# Mutating a nanobody against a DUF86 domain-containing protein

Target, a DUF86 domain-containing protein from Oceanospirillales: MTSTTILEATEKLDQFIHVLDDLYWESSQMEHKDILHNLARNLTDELIELHKVSIQDGHFKYEPISEQLRTISPQLAWLGDNLSMVARRTRTFSDAQPMVREIQMLIN

Starting nanobody, numbered sequentially along the chain: QVQLQESGGGLVQPGGSLRLSCAASGTSFRLLLSGWYRQAPGKERELVASISFGSRTNYAESVEGRFTISRDNVKNTLYLQMNSLKPEDTAMYYCRDDDLGSWGQGTQVTVSS

Nothing was measured in a lab: every structure and every effect on binding described here was computed.

Variant 1. R56V replaced the nanobody's Arg56, a CDR2 residue that formed a salt bridge with the target's Asp22 and lay against its Trp25. Checked in silico, it looked like a weaker binder than the parent sequence, here the starting nanobody. Valine only grazed the target's Asp21, and contacts from the nanobody's Leu32 to target His37 and Ser52 to target Trp25 disappeared. A short, uncharged side chain cannot form a salt bridge, which probably explained the loss.

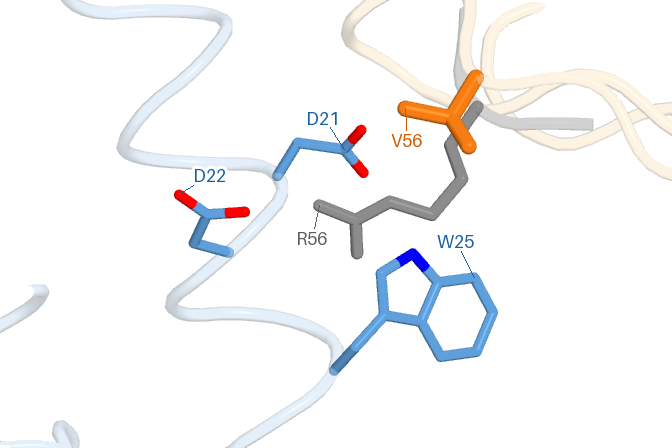
R56V near the target's Asp21, Asp22 and Trp25, with the old side chain in gray, the new one in orange and target residues in blue. Here and below, any dashes link polar atoms that lie close in one sampled model; the text counts only contacts that most of the models share.

Variant 2. L32T/D99Q changed CDR1 and CDR3 together. The nanobody's Leu32 had rested on the target's His37, Ala40, Arg41 and Thr44, while Asp99 had hydrogen-bonded to that same histidine. The complex was predicted to hold less tightly than that of the parent sequence. Thr32 hydrogen-bonded to target His37 but gave up the rest of leucine's contacts, and Gln99 touched the histidine without a hydrogen bond. The nanobody's Asn73 also left target Thr44. Reduced nonpolar coverage of the helix was a plausible cause, although neither mutation was tested alone.

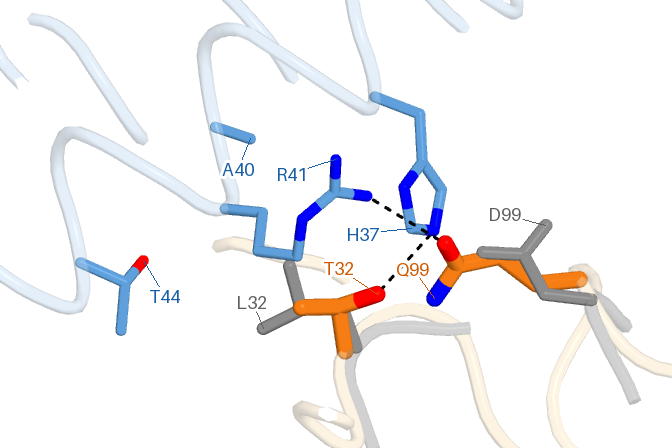
L32T/D99Q with the target's His37, Ala40, Arg41 and Thr44.

Variant 3. L33W/F53G altered the nanobody's Leu33, which touched the target's Tyr24 and His37, and Phe53, which sat among the target's Leu20, Asp21, Tyr24, His37 and Ala40. The computed effect on binding was strongly unfavorable. No reliable binding arrangement emerged, so new contacts could not be read. Glycine removed a large hydrophobic anchor and tryptophan added bulk nearby, and either could have been responsible.

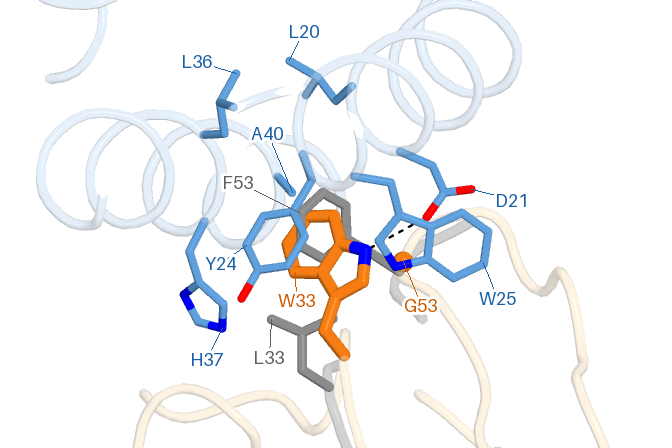
L33W/F53G with the target's Leu20, Asp21, Tyr24, His37 and Ala40.

Variant 4. S52F/G54S changed the CDR2 residues on either side of Phe53. Ser52 had hydrogen-bonded to the target's Asp21 and touched its Trp25, whereas Gly54 had only brushed the target's His18 and Asp21. In silico, the pair looked like an upgrade, and it became the parent sequence. Phe52 lay against target Asp21, while Ser54 met target Ile17 and His18 and hydrogen-bonded to Asp21 through both side chain and backbone. The backbone of Phe53 also bonded to that aspartate, although the nanobody's Asp99 lost its hydrogen bond to target His37. A carboxylate is a good acceptor, so surrounding it with donors probably helped, but the credit belonged to the two mutations jointly.

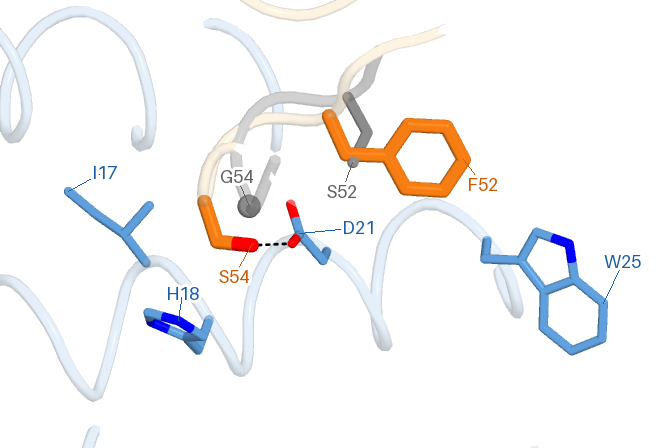
S52F/G54S with the target's Ile17, His18, Asp21 and Trp25.

Variant 5. F53L exchanged the CDR2 ring that contacted the target's Leu20, Asp21, Tyr24, Leu36, His37 and Ala40 for an aliphatic side chain. The modelled complex bound far less tightly than that of the parent sequence. The nanobody could no longer be placed on the target with confidence. Since leucine is also hydrophobic, the site seemed to need the size or flat shape of phenylalanine as well.

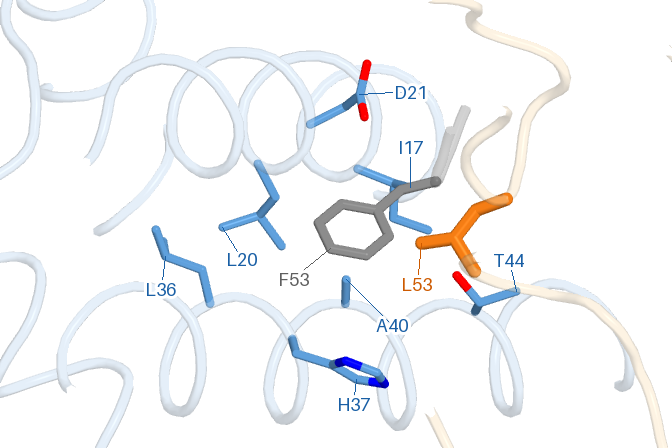
F53L with the target's Leu20, Asp21, Leu36, His37 and Ala40.

Variant 6. S28H/R30K changed two CDR1 residues: Ser28, at the fringe of the target's Arg41, and Arg30, salt-bridged to the target's Asp45. The predicted effect on binding was unfavorable. His28 remained just as peripheral, Lys30 kept the salt bridge, and the nanobody's Arg56 gained another with target Asp21. These contacts did not explain the decline, and they showed that an extra salt bridge need not improve a prediction.

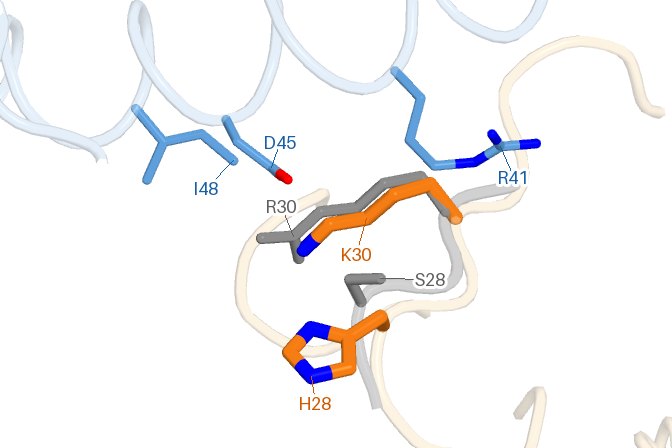
S28H/R30K with the target's Arg41, Asp45 and Ile48.

Variant 7. L32F enlarged the CDR1 leucine that lay along the target's His37, Ala40, Arg41 and Thr44. The computed check indicated a major downgrade from the parent sequence. It yielded no trustworthy structure of the complex. A rigid ring may have been too bulky for this stretch of helix, where leucine appeared to offer reach without crowding.

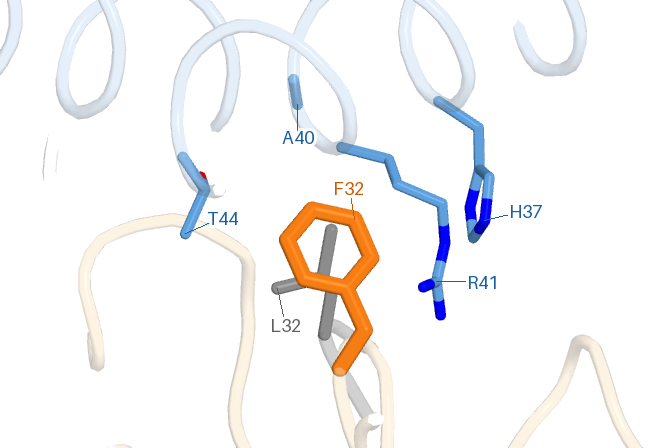
L32F with the target's His37, Ala40, Arg41 and Thr44.

Variant 8. R30Y/D99Q removed two charges from the nanobody. Arg30 had paired with the target's Asp45, while Asp99 had touched the target's His37 and sat near the like charge of its Asp34. The complex was predicted to bind about as tightly as that of the parent sequence, which was retained. Tyr30 hydrogen-bonded to target Asp45 and leaned on Arg41, and Gln99 still touched target His37. The nanobody's Asp98 gained a hydrogen bond to target Tyr24, while Leu32 lost touch with target Thr44. Relief of repulsion may have offset the missing salt bridge, or both mutations may have mattered little.

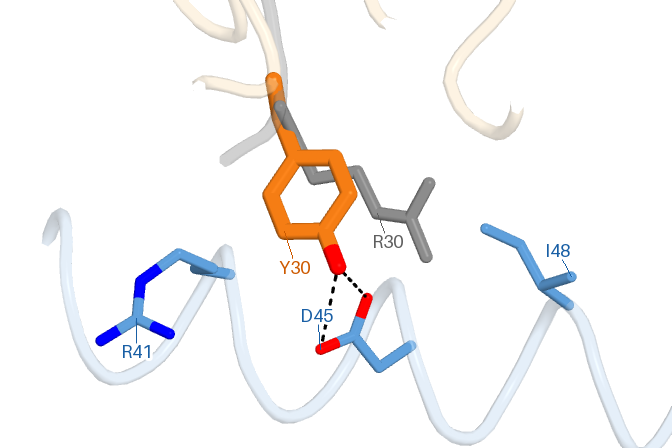
The R30Y mutation with the target's Arg41, Asp45 and Ile48.

Variant 9. D99H replaced only the CDR3 aspartate, which lay against the target's His37 and close to its negatively charged Asp34. The computed effect on binding was strongly favorable, and this variant became the parent sequence. His99 hydrogen-bonded to the target's Tyr24 and Asp34 and nestled among those residues, Lys33 and His37. Histidine removed the like-charge pairing and supplied a ring able to both donate and accept hydrogen bonds. Glutamine had also removed the charge with no net gain, though only alongside other mutations, so the added contacts probably mattered too.

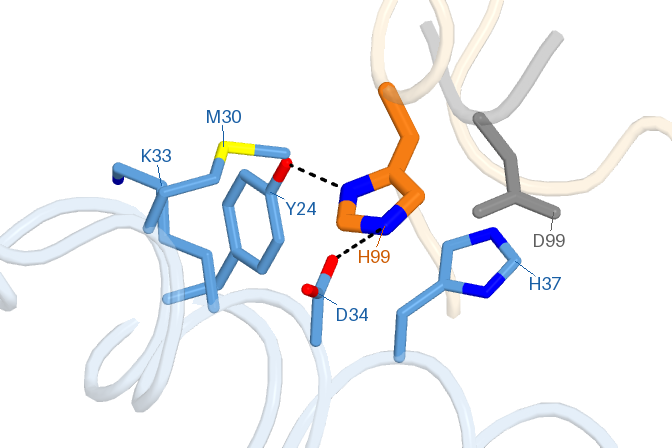
D99H with the target's Tyr24, Lys33, Asp34 and His37.

Variant 10. F53T put a small polar residue in place of the nanobody's ring between the target's Leu20, Asp21, Tyr24, His37 and Ala40. In silico, it looked like a much poorer binder than the parent sequence. Its position on the target was too uncertain to interpret. Threonine probably left much of this partly nonpolar patch uncovered, a loss that His99 evidently could not make up.

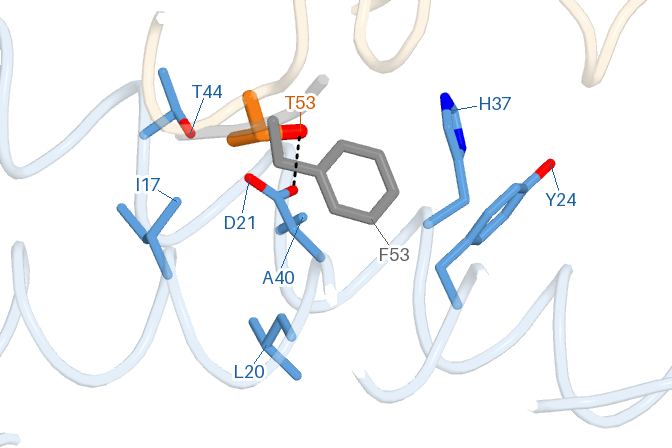
F53T with the target's Leu20, Asp21, Tyr24, His37 and Ala40.

Variant 11. R30N/S54H changed the nanobody's Arg30, which touched the target's Arg41 and paired with its Asp45, and Ser54, which met the target's Ile17 and His18 and hydrogen-bonded to its Asp21. The predicted complex was far weaker than that of the parent sequence. No dependable binding mode was found. Asparagine lacked arginine's charge and reach, and histidine may have crowded the serine's site, but their effects could not be separated.

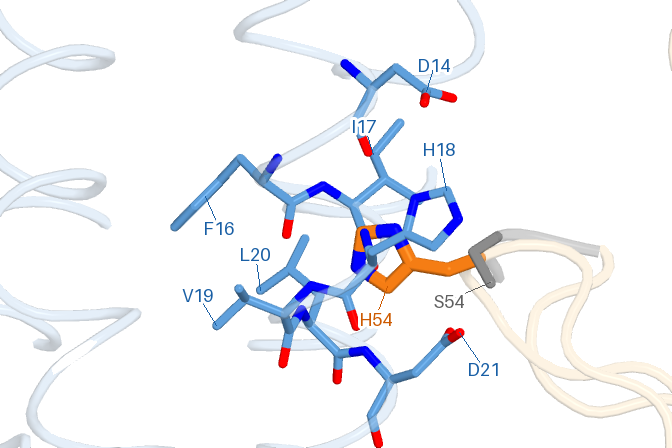
The S54H mutation, laid onto the parent's pose, with the target's Ile17, His18 and Asp21.

Variant 12. F53K/R56S replaced two CDR2 residues: Phe53, with its broad contact around the target's Leu20, Tyr24 and Ala40, and Arg56, the salt-bridge partner of target Asp22. The modelled effect on binding was severely unfavorable. The calculation did not settle on a credible complex. Lysine brought a charge to a site that seemed to prefer a nonpolar ring, and serine gave up an ion pair, so both may have contributed.

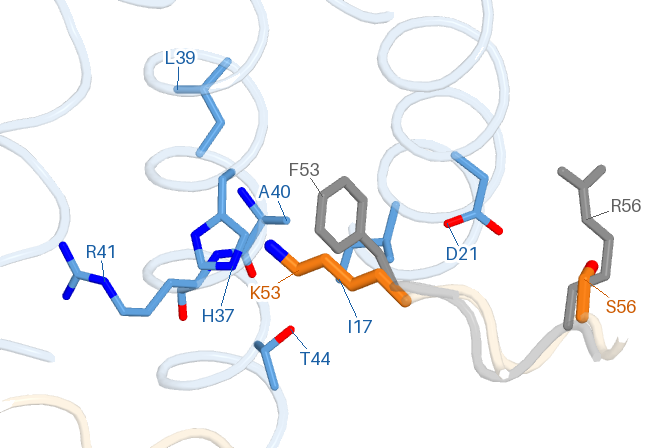
F53K/R56S, laid onto the parent's pose, with the target's Ile17, Asp21, His37 and Ala40.

Variant 13. F53H/S54Q altered the adjacent nanobody residues that hydrogen-bonded to the target's Asp21, with Phe53 also reaching target Tyr24 and Ala40, and Ser54 target Ile17 and His18. Evaluated in silico, the pair looked like a steep downgrade. The resulting placement was unreliable. Histidine kept a ring but made it smaller and more polar, and glutamine was much longer than serine. Either might have unseated the loop.

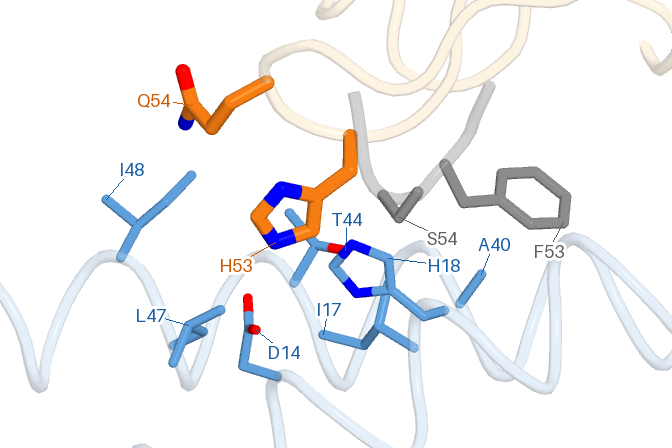
F53H/S54Q with the target's Ile17, His18, Ala40 and Thr44.

Variant 14. S54N changed only the CDR2 serine that sat against the target's Ile17 and His18 and bonded to its Asp21. The complex was expected to bind far more loosely than that of the parent sequence. No convincing pose was obtained. Asparagine can also donate hydrogen bonds, so the site probably depended on serine's small size and the exact position of its hydroxyl.

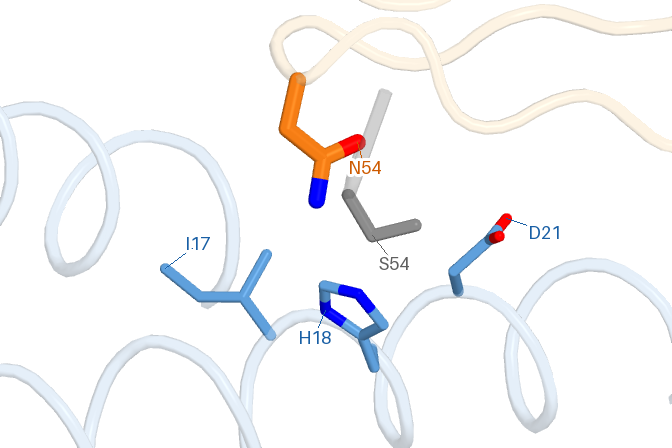
S54N with the target's Ile17, His18 and Asp21.

Variant 15. F53I placed a branched hydrophobic side chain where the nanobody's phenylalanine met the target's Leu20, Asp21, Tyr24, His37 and Ala40. The predicted effect on binding was highly unfavorable. Ile53 kept the backbone hydrogen bond to target Asp21 and still touched Tyr24 and Ala40, but it missed Leu20 and His37. Neighboring contacts rearranged as well: the nanobody's Leu32 traded target Thr44 for His37, Ser54 traded packing on target Ile17 for Asp21, and Phe52 left target Asp21. As with leucine, an aliphatic side chain seemed unable to fill the ring's place.

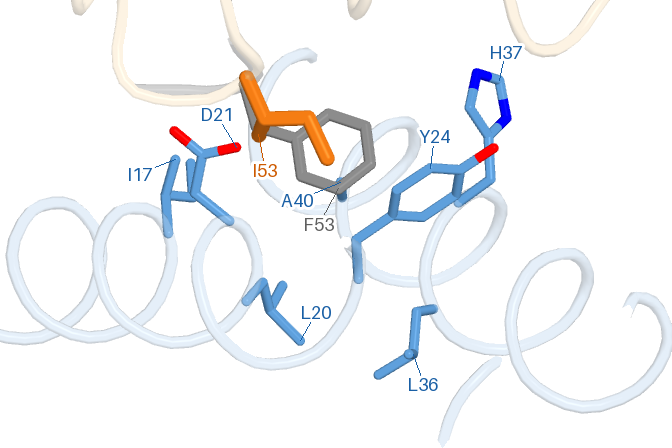
F53I with the target's Leu20, Asp21, Tyr24, His37 and Ala40.

Variant 16. S54P introduced proline at the CDR2 position whose backbone and side chain both bonded to the target's Asp21, beside its Ile17 and His18. In silico, binding looked much weaker than for the parent sequence. The bound arrangement was left unresolved. Proline has neither a backbone NH nor a hydroxyl to donate, and it restricts the loop's shape, all of which probably counted against it.

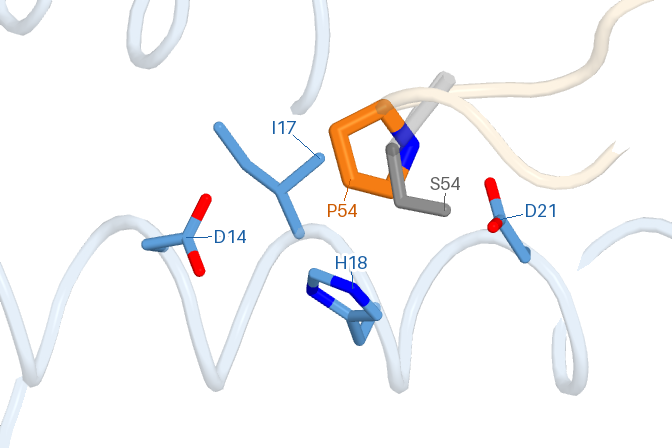
S54P, laid onto the parent's pose, with the target's Ile17, His18 and Asp21.

Variant 17. F52Y/S54G added a hydroxyl to the nanobody's Phe52, which rested on the target's Asp21, and restored glycine in place of Ser54, which bonded to that aspartate and touched target Ile17 and His18. The computed complex bound much less tightly than that of the parent sequence. The nanobody shifted on the target: Tyr52 still lay against Asp21, Phe53 gained contact with Leu36, and Gly54 made only a backbone hydrogen bond to His18. Losing serine's grip on the aspartate was a likely cause, although the tyrosine could not be ruled out.

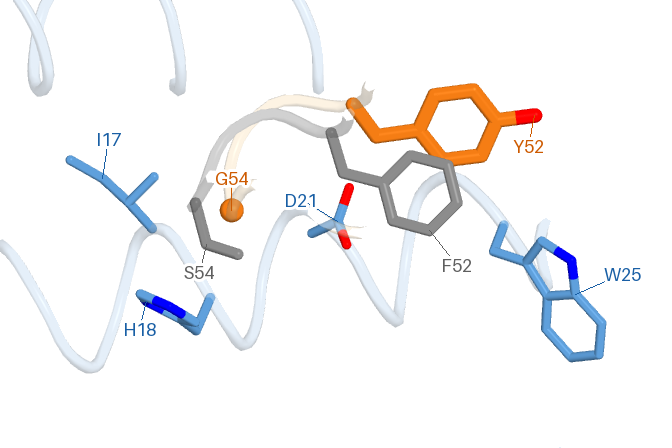
F52Y/S54G with the target's Ile17, His18, Asp21 and Trp25.

The best design overall was variant 9, carrying S52F/G54S/D99H, which had a confidently modelled interface and was predicted to bind far better than the starting nanobody.

Final sequence: QVQLQESGGGLVQPGGSLRLSCAASGTSFRLLLSGWYRQAPGKERELVASIFFSSRTNYAESVEGRFTISRDNVKNTLYLQMNSLKPEDTAMYYCRDDHLGSWGQGTQVTVSS

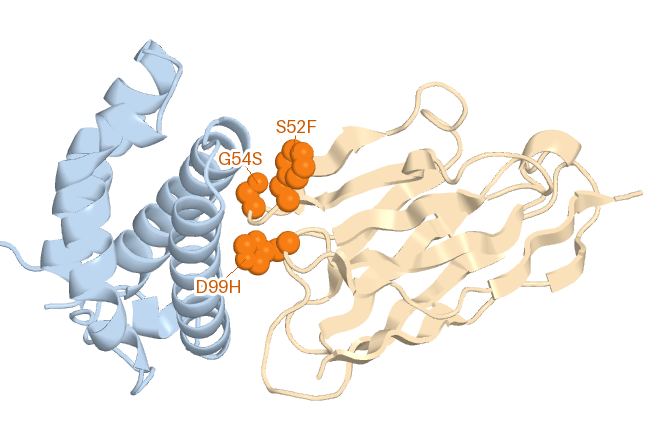
The final complex, with the target in pale blue, the nanobody in pale orange and the side chains changed by S52F/G54S/D99H as orange spheres.

On this helical face of the target, the predictions favored a binder anchored through CDR2. They called for phenylalanine at nanobody position 53, spanning target Leu20, Tyr24, His37 and Ala40, and a small hydrogen-bond donor, serine, at position 54 beside target Asp21. Phenylalanine at position 52 accompanied that serine, though its own contribution was never isolated. In CDR3, they favored histidine at position 99, bonding to target Tyr24 and Asp34, over an aspartate facing a like charge.

Around this core, the predictions favored keeping the nanobody's Arg56 opposite target Asp22 and a medium-sized hydrophobic residue, Leu32, against target Ala40, Arg41 and Thr44. Arg30 paired with target Asp45, although tyrosine was tolerated there together with D99Q. The nanobody's Leu33 on target Tyr24 and its framework residues Asn73 and Val74 on target Ile48 completed the interface. The changes to avoid, according to the predictions, were aliphatic or polar replacements for Phe53, larger side chains or proline at position 54, a bulky ring at position 32, and loss of the long, positive side chain at position 56.